# Engineering a nanobody against an HTH hxlR-type domain-containing protein

The nanobody covers a surface of the HTH hxlR-type domain-containing protein that spans polar, charged helices, a pair of strands and the proline-rich, hydrophobic loop between those strands. Every structure described here, and every gain or loss in binding, is computed rather than measured. Residues are numbered sequentially along each chain, not by an antibody convention.

Target sequence: MFVSECYAENVIVLLSKKWSLTVLAHLHEKKVLRFNELIRNIGIISPKSLSQRLKELISMGIVAKQQYNEIPPRVEYSLTESGKDLTTIFKDLEAWGKKWGKKSRT

Starting nanobody: EVQLLESGGGLVQPGGSLRLSCAASGFDIEYYIMSWVRQAPGKGPEWVSGIVGYDGSIYYADSVKGRFTISRDNSKNTLYLQMNSLRAEDTAVYYCARYDDTRDKNSRFYRGQGTLVTVSS

Co-folded model of the target and the binder:
């Protein structure tokens, strides 16, 4: 069976980049996070990498950025409805890992 | 260690211009909310302008909009404030500030020693 029509191709490419799934997982868990909170929660991501991933995730419509008219400005990131649907793959990956992941460890 | 050093203040006539600089060290300004805050003699601090560093959004207080321009040079780790059409009420000590972007009011901010701007004939 050969698939030449893959509707997930662009998102698979994005999700294969370092930190993409990690950022989504933290936004899924915490619901709303600010930039420096994402840095702190992930711990080992550089600010440059986070900025690039967030830009790409926003461009794909997976993450939303909200800036509030406050002094100083407050900027928050969250999952869109599309992003929330996308994170259901974490449940399937968890199930797969419980079933098969231990056998692949050395 | 976070350090901020403001410079470029001085005495200027009404209608004149000054450019303030803020040299930062110990962190990259590109990834923080950076701002200018001023304090006039005998008054409380007033936010003047800011850049949300990691997305480039810029904010101005209504009192300076159209007259002041905030900018930065990330390669020099330096924040700027171009002040045009200065008025006597702009007289203040100007501080460069970094705001740690977190969810609660216990968020920290850092500022330098400030640079004095005096607008007087």
């Amino acid at each position: 069976m050969f698939v030449s029509e893959c509707y997930a191709e662009n998102v698979i490419v994005l999700l294969s980049k370092k930190w993409s799934l990690t950022v989504l997982a933290h936004l899924h868990e915490k619901k709303v996070l600010r930039f420096n909170e994402l840095i702190r929660n992930i711990g080992i991501i550089s600010p440059k990498s986070l900025s690039q991933r967030l830009k790409e995730l926003i461009s794909m419509g997976i993450v939303a950025k909200q800036q509030y008219n406050e002094i100083p400005p407050r900027v928050e990131y969250s999952l869109t409805e599309s992003g929330k649907d996308l994170t259901t793959i974490f449940k399937d990956l968890e199930a797969w890992g419980k079933k098969w992941g231990k056998k692949s460890r050395t | 260690e976070v350090q901020l050093l403001e410079s470029g203040g001085g005495l200027v006539q009404p209608g004149g211009s000054l450019r303030l600089s803020c040299a930062a060290s110990g962190f990259d300004i590109e990834y923080y909310i950076m701002s200018w805050v001023r304090q006039a003699p005998g008054k409380g601090p007033e936010w003047v302008s800011g850049i949300v560093g990691y997305d480039g959004s810029i904010y101005y207080a209504d009192s300076v909009k159209g007259r002041f321009t905030i900018s930065r040079d990330n390669s020099k780790n330096t924040l700027y404030l171009q002040m045009n059409s200065l008025r006597a009420e702009d007289t203040a000590v100007y501080y460069c500030a970094r705001y740690d972007d977190t969810r609660d009011k216990n968020s920290r901010f850092y500022r330098g020693q400030g640079t004095l701007v005096t607008v007087s004939s």

Initially, the nanobody's CDR1 loop meets the target's helices, CDR2 lies across the strands, and CDR3 reaches target Arg34, Glu37 and Pro72. Each design is made from and compared with the baseline, the best nanobody so far.

1. R103G and N106D, both in CDR3, are predicted to improve binding. Binder Arg103 gives up its packing, salt bridge and backbone hydrogen bond with target Glu37, and the glycine only grazes target Arg34. Binder Thr102 also loses its backbone hydrogen bond to Arg34. However, Asp106 forms a salt bridge with target Arg40, where asparagine had no lasting contact, and this may outweigh the losses. Both substitutions enter the baseline.

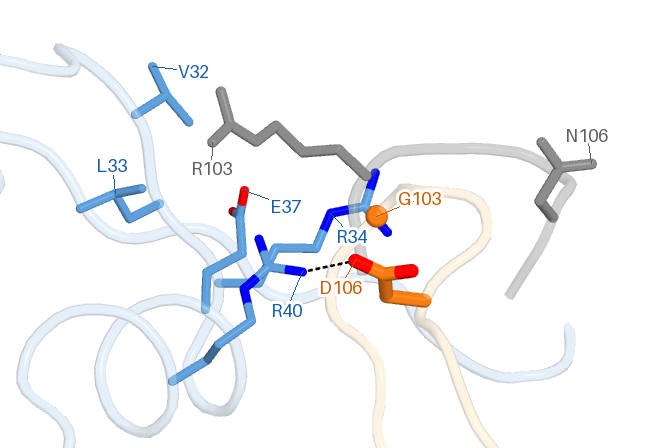
R103G and N106D near target Arg34, Glu37 and Arg40, with old side chains gray, new ones orange and target residues blue. These views use one predicted model apiece and draw its polar contacts as dashes; the text goes by what most predictions agree on, which may be fewer bonds.

2. D100Y, D101V and T102M in CDR3 are predicted to impair binding severely. The design cannot be placed reliably on the target, so only the old contacts offer clues. Binder Asp100 brushes target Asn36, Asp101 pairs with Arg34, and Thr102 rests against Asn36, Glu37 and Arg40. Valine cannot keep the Arg34 salt bridge, which is one plausible cause. The baseline stands.

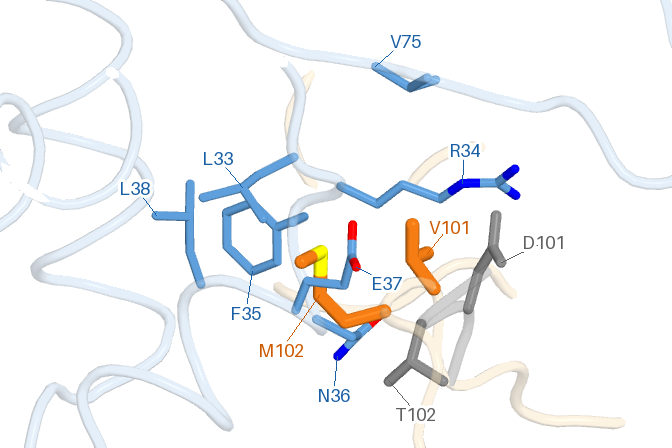
D101V and T102M, overlaid on the earlier pose, near target Arg34, Asn36 and Glu37.

3. With Y31L in CDR1 and Y59W in CDR2, predicted affinity falls sharply, and no dependable complex emerges. In the baseline, binder Tyr31 covers target Pro47, Lys48 and Ser51, while Tyr59 lies against target Ile71 and Pro73. Leucine lacks the flat ring and tryptophan enlarges it, so either could spoil the fit. Neither is kept.

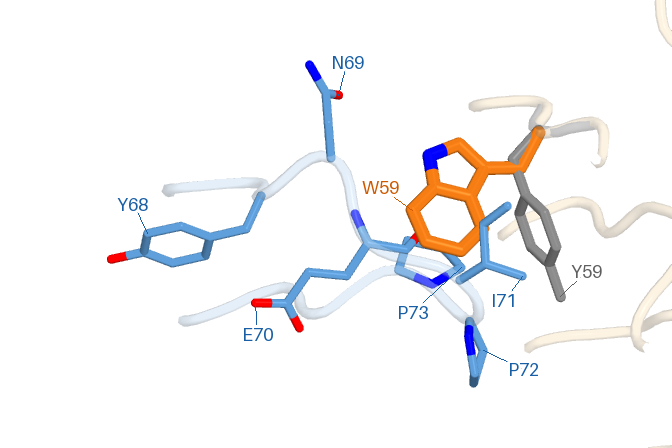
Y59W, overlaid on the earlier pose, beside target Ile71, Pro72 and Pro73.

4. V52N in CDR2 and G103P in CDR3 are computed to be strongly unfavorable, leaving the binding mode uncertain. Binder Val52 touches target Pro73 and Val75, a nonpolar patch that probably suits an amide poorly. Proline may also restrict a backbone that glycine leaves flexible. The baseline is unchanged.

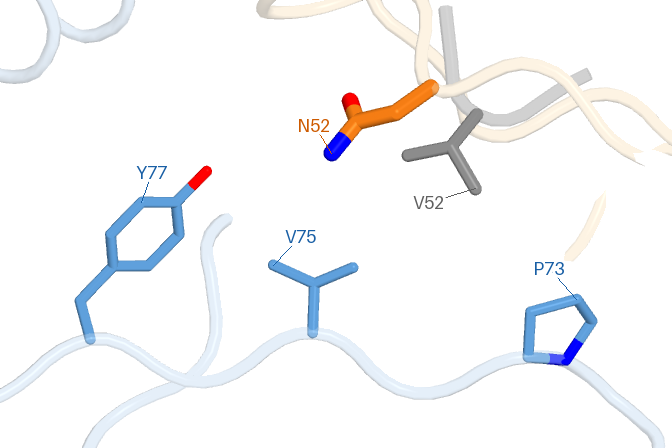
V52N beside target Pro73, Val75 and Tyr77.

5. Y31Q, S57N and D101T, one in each CDR, are predicted to be very damaging and are dropped. No reliable placement is found. The substitutions remove the binder's ring at target Pro47, lengthen the side chain that hydrogen-bonds to target Gln67, and erase the charge facing target Arg34. Any of these could contribute.

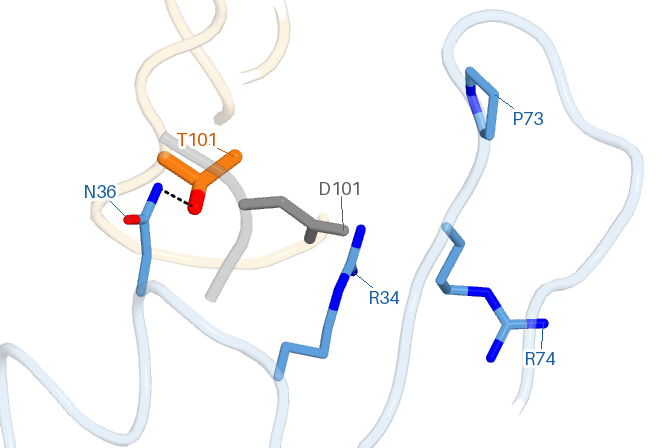
D101T near target Arg34, Asn36 and Pro73.

6. G103W and D104V in CDR3 lower predicted affinity greatly, with no convincing bound arrangement. Binder Asp104 sits near the like-charged target Glu37 but forms a salt bridge with target Arg40. Valine removes the attraction along with the repulsion, and tryptophan may crowd the loop. The baseline is retained.

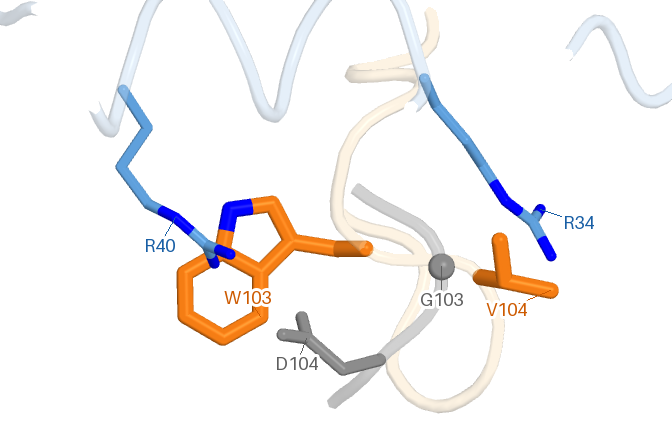
G103W and D104V, overlaid on the earlier pose, near target Arg34 and Arg40.

7. Y32V in CDR1 and T102A in CDR3 are predicted to impair binding. Binder position 32 loses its faint contact with target Asn36 and Pro47. Ala102 still touches Asn36 but no longer reaches target Glu37 or Arg40, and binder Asp104 loses its salt bridge to Arg40. Binder Asp101 rearranges its hydrogen bonding with Asn36 and bonds to the backbone of target Val75, apparently without compensating. The design is set aside.

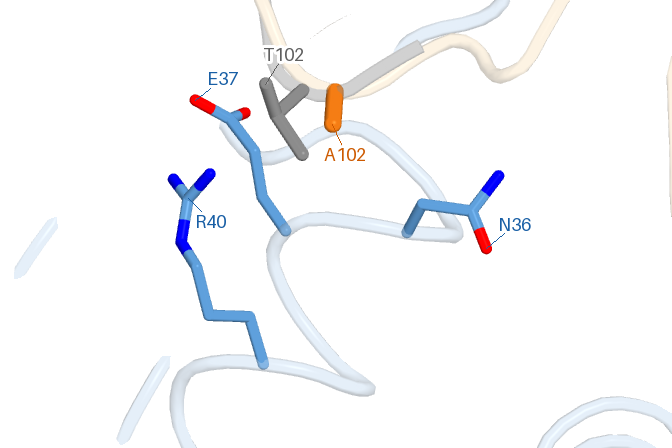
T102A beside target Asn36, Glu37 and Arg40.

8. With Y59K in CDR2 and T102Y in CDR3, predicted affinity rises. Binder Lys59 keeps contact with target Ile71, gives up Pro73 and hydrogen-bonds to Asn69. Binder Tyr102 lies against target Asn36 and Arg40 but leaves Glu37, and binder Phe109 now meets target Pro72. An aromatic ring offers a broad face to amide and guanidinium groups, which may help, although the substitutions are not tested separately. Both are carried forward.

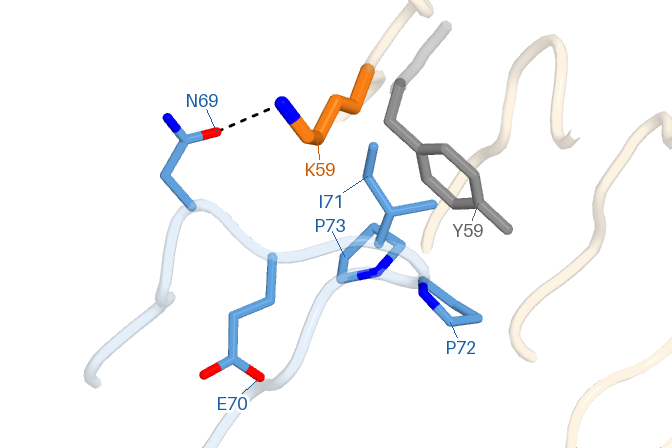
Y59K beside target Asn69, Ile71 and Pro73.

9. D55I and K59Y in CDR2, with K105E in CDR3, are predicted to be advantageous. Binder position 55 exchanges a salt bridge with target Lys65 for nonpolar contact spanning Lys65 and Val75. The restored Tyr59 covers target Ile71, Pro72 and Pro73. Binder Trp47 replaces Phe109 against Pro72, and binder Val52 loses touch with Val75. Better hydrophobic coverage is a reasonable explanation, while contacts reveal no role for position 105, where neither residue steadily engages the target. This design becomes the baseline.

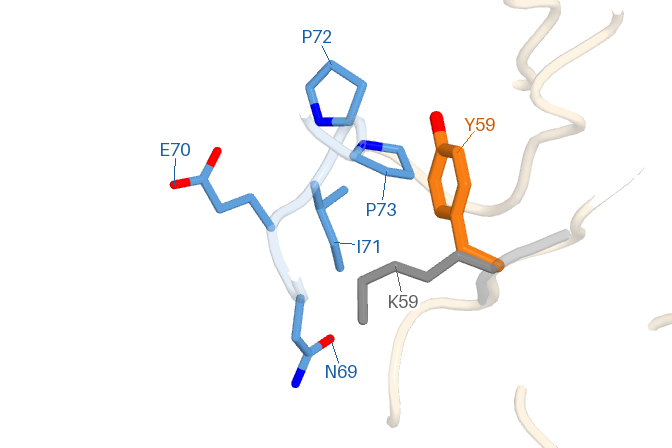
K59Y beside target Ile71, Pro72 and Pro73.

10. I55D, Y102T and G103R, all returns to starting residues, are computed to be highly unfavorable. Binder Asp55 and Arg103 regain salt bridges with target Lys65 and Glu37, respectively, and Arg103 also hydrogen-bonds to the backbone of target Val32. However, it approaches the positively charged target Arg34, the ring at binder position 102 is gone, and Tyr59 leaves target Ile71 and Pro72 while bonding to Gln67. The added polar contacts seem not to repay the repulsion and lost packing. The baseline holds.

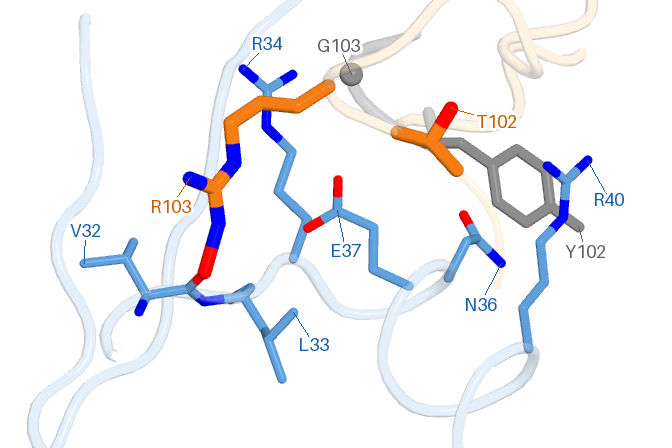
Y102T and G103R near target Arg34, Asn36, Glu37 and Arg40.

11. V52L in CDR2 and D100Q in CDR3 bring a large fall in predicted affinity and are rejected. The complex is too uncertain to interpret. Leucine may be too long for the space where binder Val52 meets target Pro73. Binder Asp100 only skims target Asn36, so its contacts explain little.

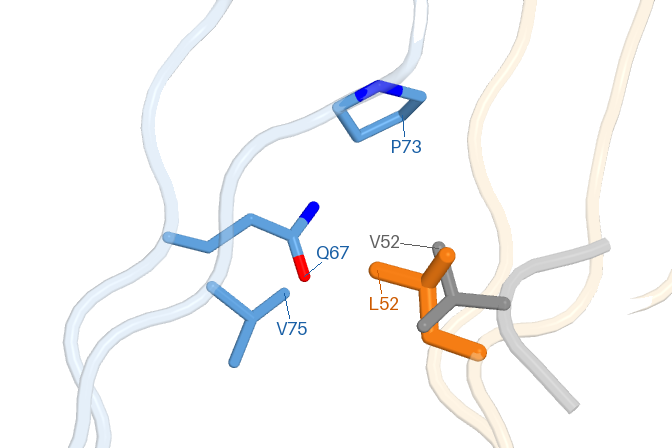
V52L near target Gln67, Pro73 and Val75.

12. D101E and G103D in CDR3 are predicted to weaken binding greatly, and no trustworthy pose results. Binder Asp101 combines a salt bridge to target Arg34 with a backbone hydrogen bond to Asn36. Glutamate keeps the charge but may overreach. Alternatively, Asp103 may strain the loop or repel target Glu37. The baseline stays.

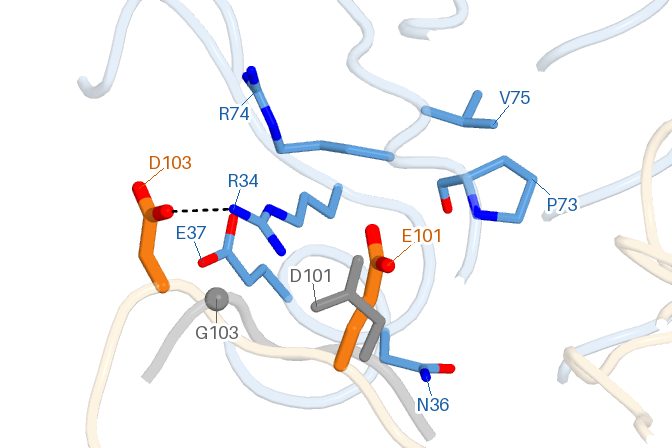
D101E and G103D near target Arg34, Asn36 and Glu37.

13. Y54E and S57T in CDR2, with G103Y in CDR3, are predicted to be severely damaging. The design has no well-defined position on the target and is discarded. Binder Tyr54 rests on target Phe35 and Val75, where a carboxylate would probably be costly to bury. Threonine's extra methyl group could also disturb the hydrogen bond to target Gln67, and Tyr103 adds bulk to CDR3.

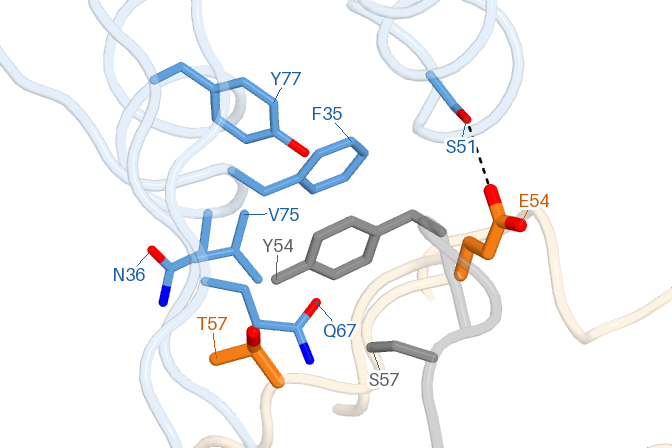
Y54E and S57T near target Phe35, Gln67 and Val75.

14. With Y59W in CDR2 and G103W in CDR3, predicted affinity drops steeply, and the bound orientation is unresolved. Binder Tyr59 already spans target Ile71 to Pro73, and a larger ring may fit less well. Each tryptophan has appeared in an earlier unfavorable design, but never alone, so the blame cannot be assigned. Neither is adopted.

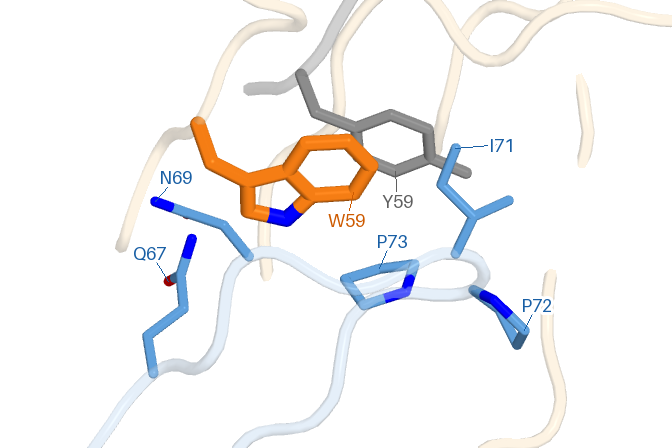
Y59W near target Gln67, Ile71, Pro72 and Pro73.

15. I55D and Y102T are predicted to impair binding strongly. Binder Asp55 recovers the salt bridge with target Lys65 but loses Val75, while Thr102 touches target Asn36 without reaching Arg40. New contacts from binder Val52 to target Val75, and from Tyr54 to target Ser51 and Tyr77, do not rescue the design. These reversions thus suffice for a large predicted loss without the Arg103 of design 10, suggesting that packing by Ile55, Tyr102 or both matters. Those residues remain in the baseline.

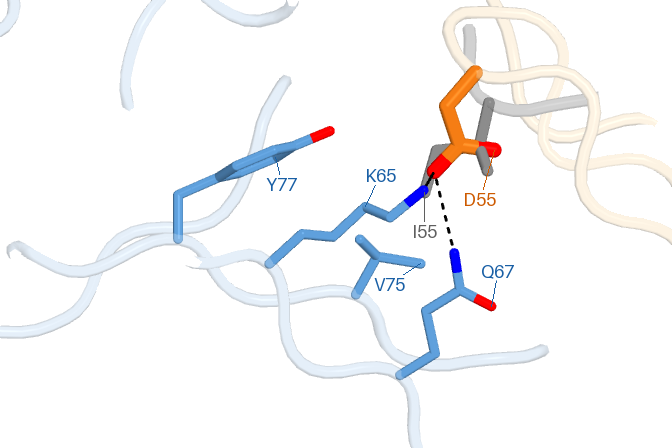
I55D beside target Lys65, Val75 and Tyr77.

16. I55L in CDR2 and D106F in CDR3 are computed to be very unfavorable. Leucine touches target Lys65 and Val75 as isoleucine does, whereas binder Phe106 replaces a salt bridge to target Arg40 with a glancing contact. The lost charge pair is the likelier cause, consistent with design 1, though leucine's shape may contribute. The baseline is kept.

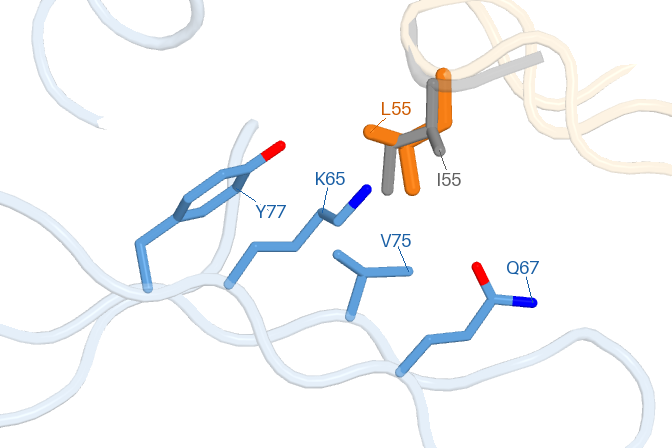
I55L beside target Lys65, Gln67 and Val75.

17. D101Y and G103E in CDR3 reduce predicted affinity drastically, and the design cannot be positioned with confidence. Tyrosine removes the binder's charge partner for target Arg34, and a carboxylate two residues along appears to be no substitute. Neither substitution is retained.

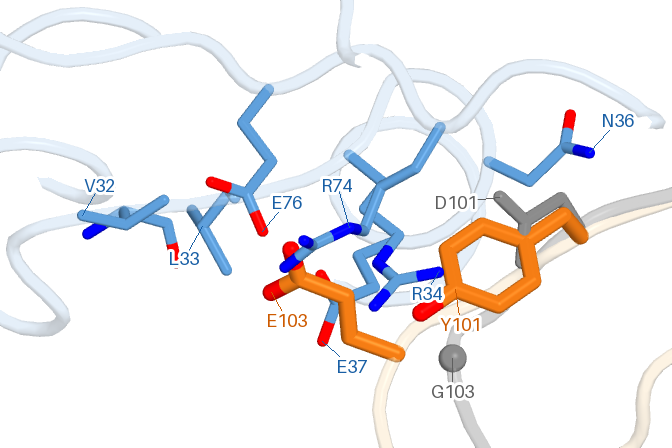
D101Y and G103E, overlaid on the earlier pose, near target Arg34, Asn36 and Glu37.

Design 9 is the best overall, carrying D55I, T102Y, R103G, K105E and N106D relative to the start. Its predicted binding is far better than that of the starting nanobody, and its interface is modelled with moderate confidence.

Final nanobody: EVQLLESGGGLVQPGGSLRLSCAASGFDIEYYIMSWVRQAPGKGPEWVSGIVGYIGSIYYADSVKGRFTISRDNSKNTLYLQMNSLRAEDTAVYYCARYDDYGDEDSRFYRGQGTLVTVSS

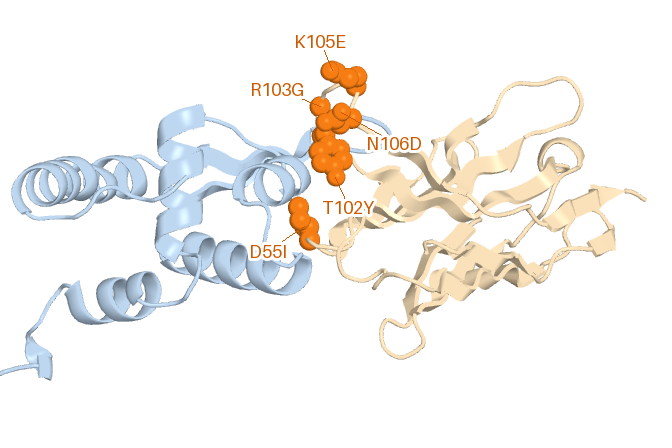
The final complex, with the target pale blue, the binder pale orange and side chains that differ from the start as orange spheres.

Over the target's strands and proline-rich loop, the predictions favor closely fitted hydrophobic and aromatic side chains. Binder Trp47 in the framework, together with Val52, Tyr59 and Tyr99, covers target Ile71 to Pro73. Binder Tyr54 and Ile55 extend this coverage across target Phe35, Lys65 and Val75, while the small Ser57 hydrogen-bonds to Gln67.

Around the helices, the predictions favor aromatic rings and an acidic CDR3. Binder Tyr31 covers target Pro47, Lys48 and Ser51, and Tyr102 lies against target Asn36 and Arg40. Binder Asp101 pairs with target Arg34, and Asp104 and Asp106 with Arg40. Glycine is preferred at binder position 103, perhaps because it suits the loop's shape.

The predictions argue against replacing those aspartates or Gly103, enlarging Val52 or Tyr59, putting an amide or a charge on the hydrophobic patch, or sacrificing packing merely to gain a salt bridge. Because every design combines substitutions, these preferences at individual positions remain inferences.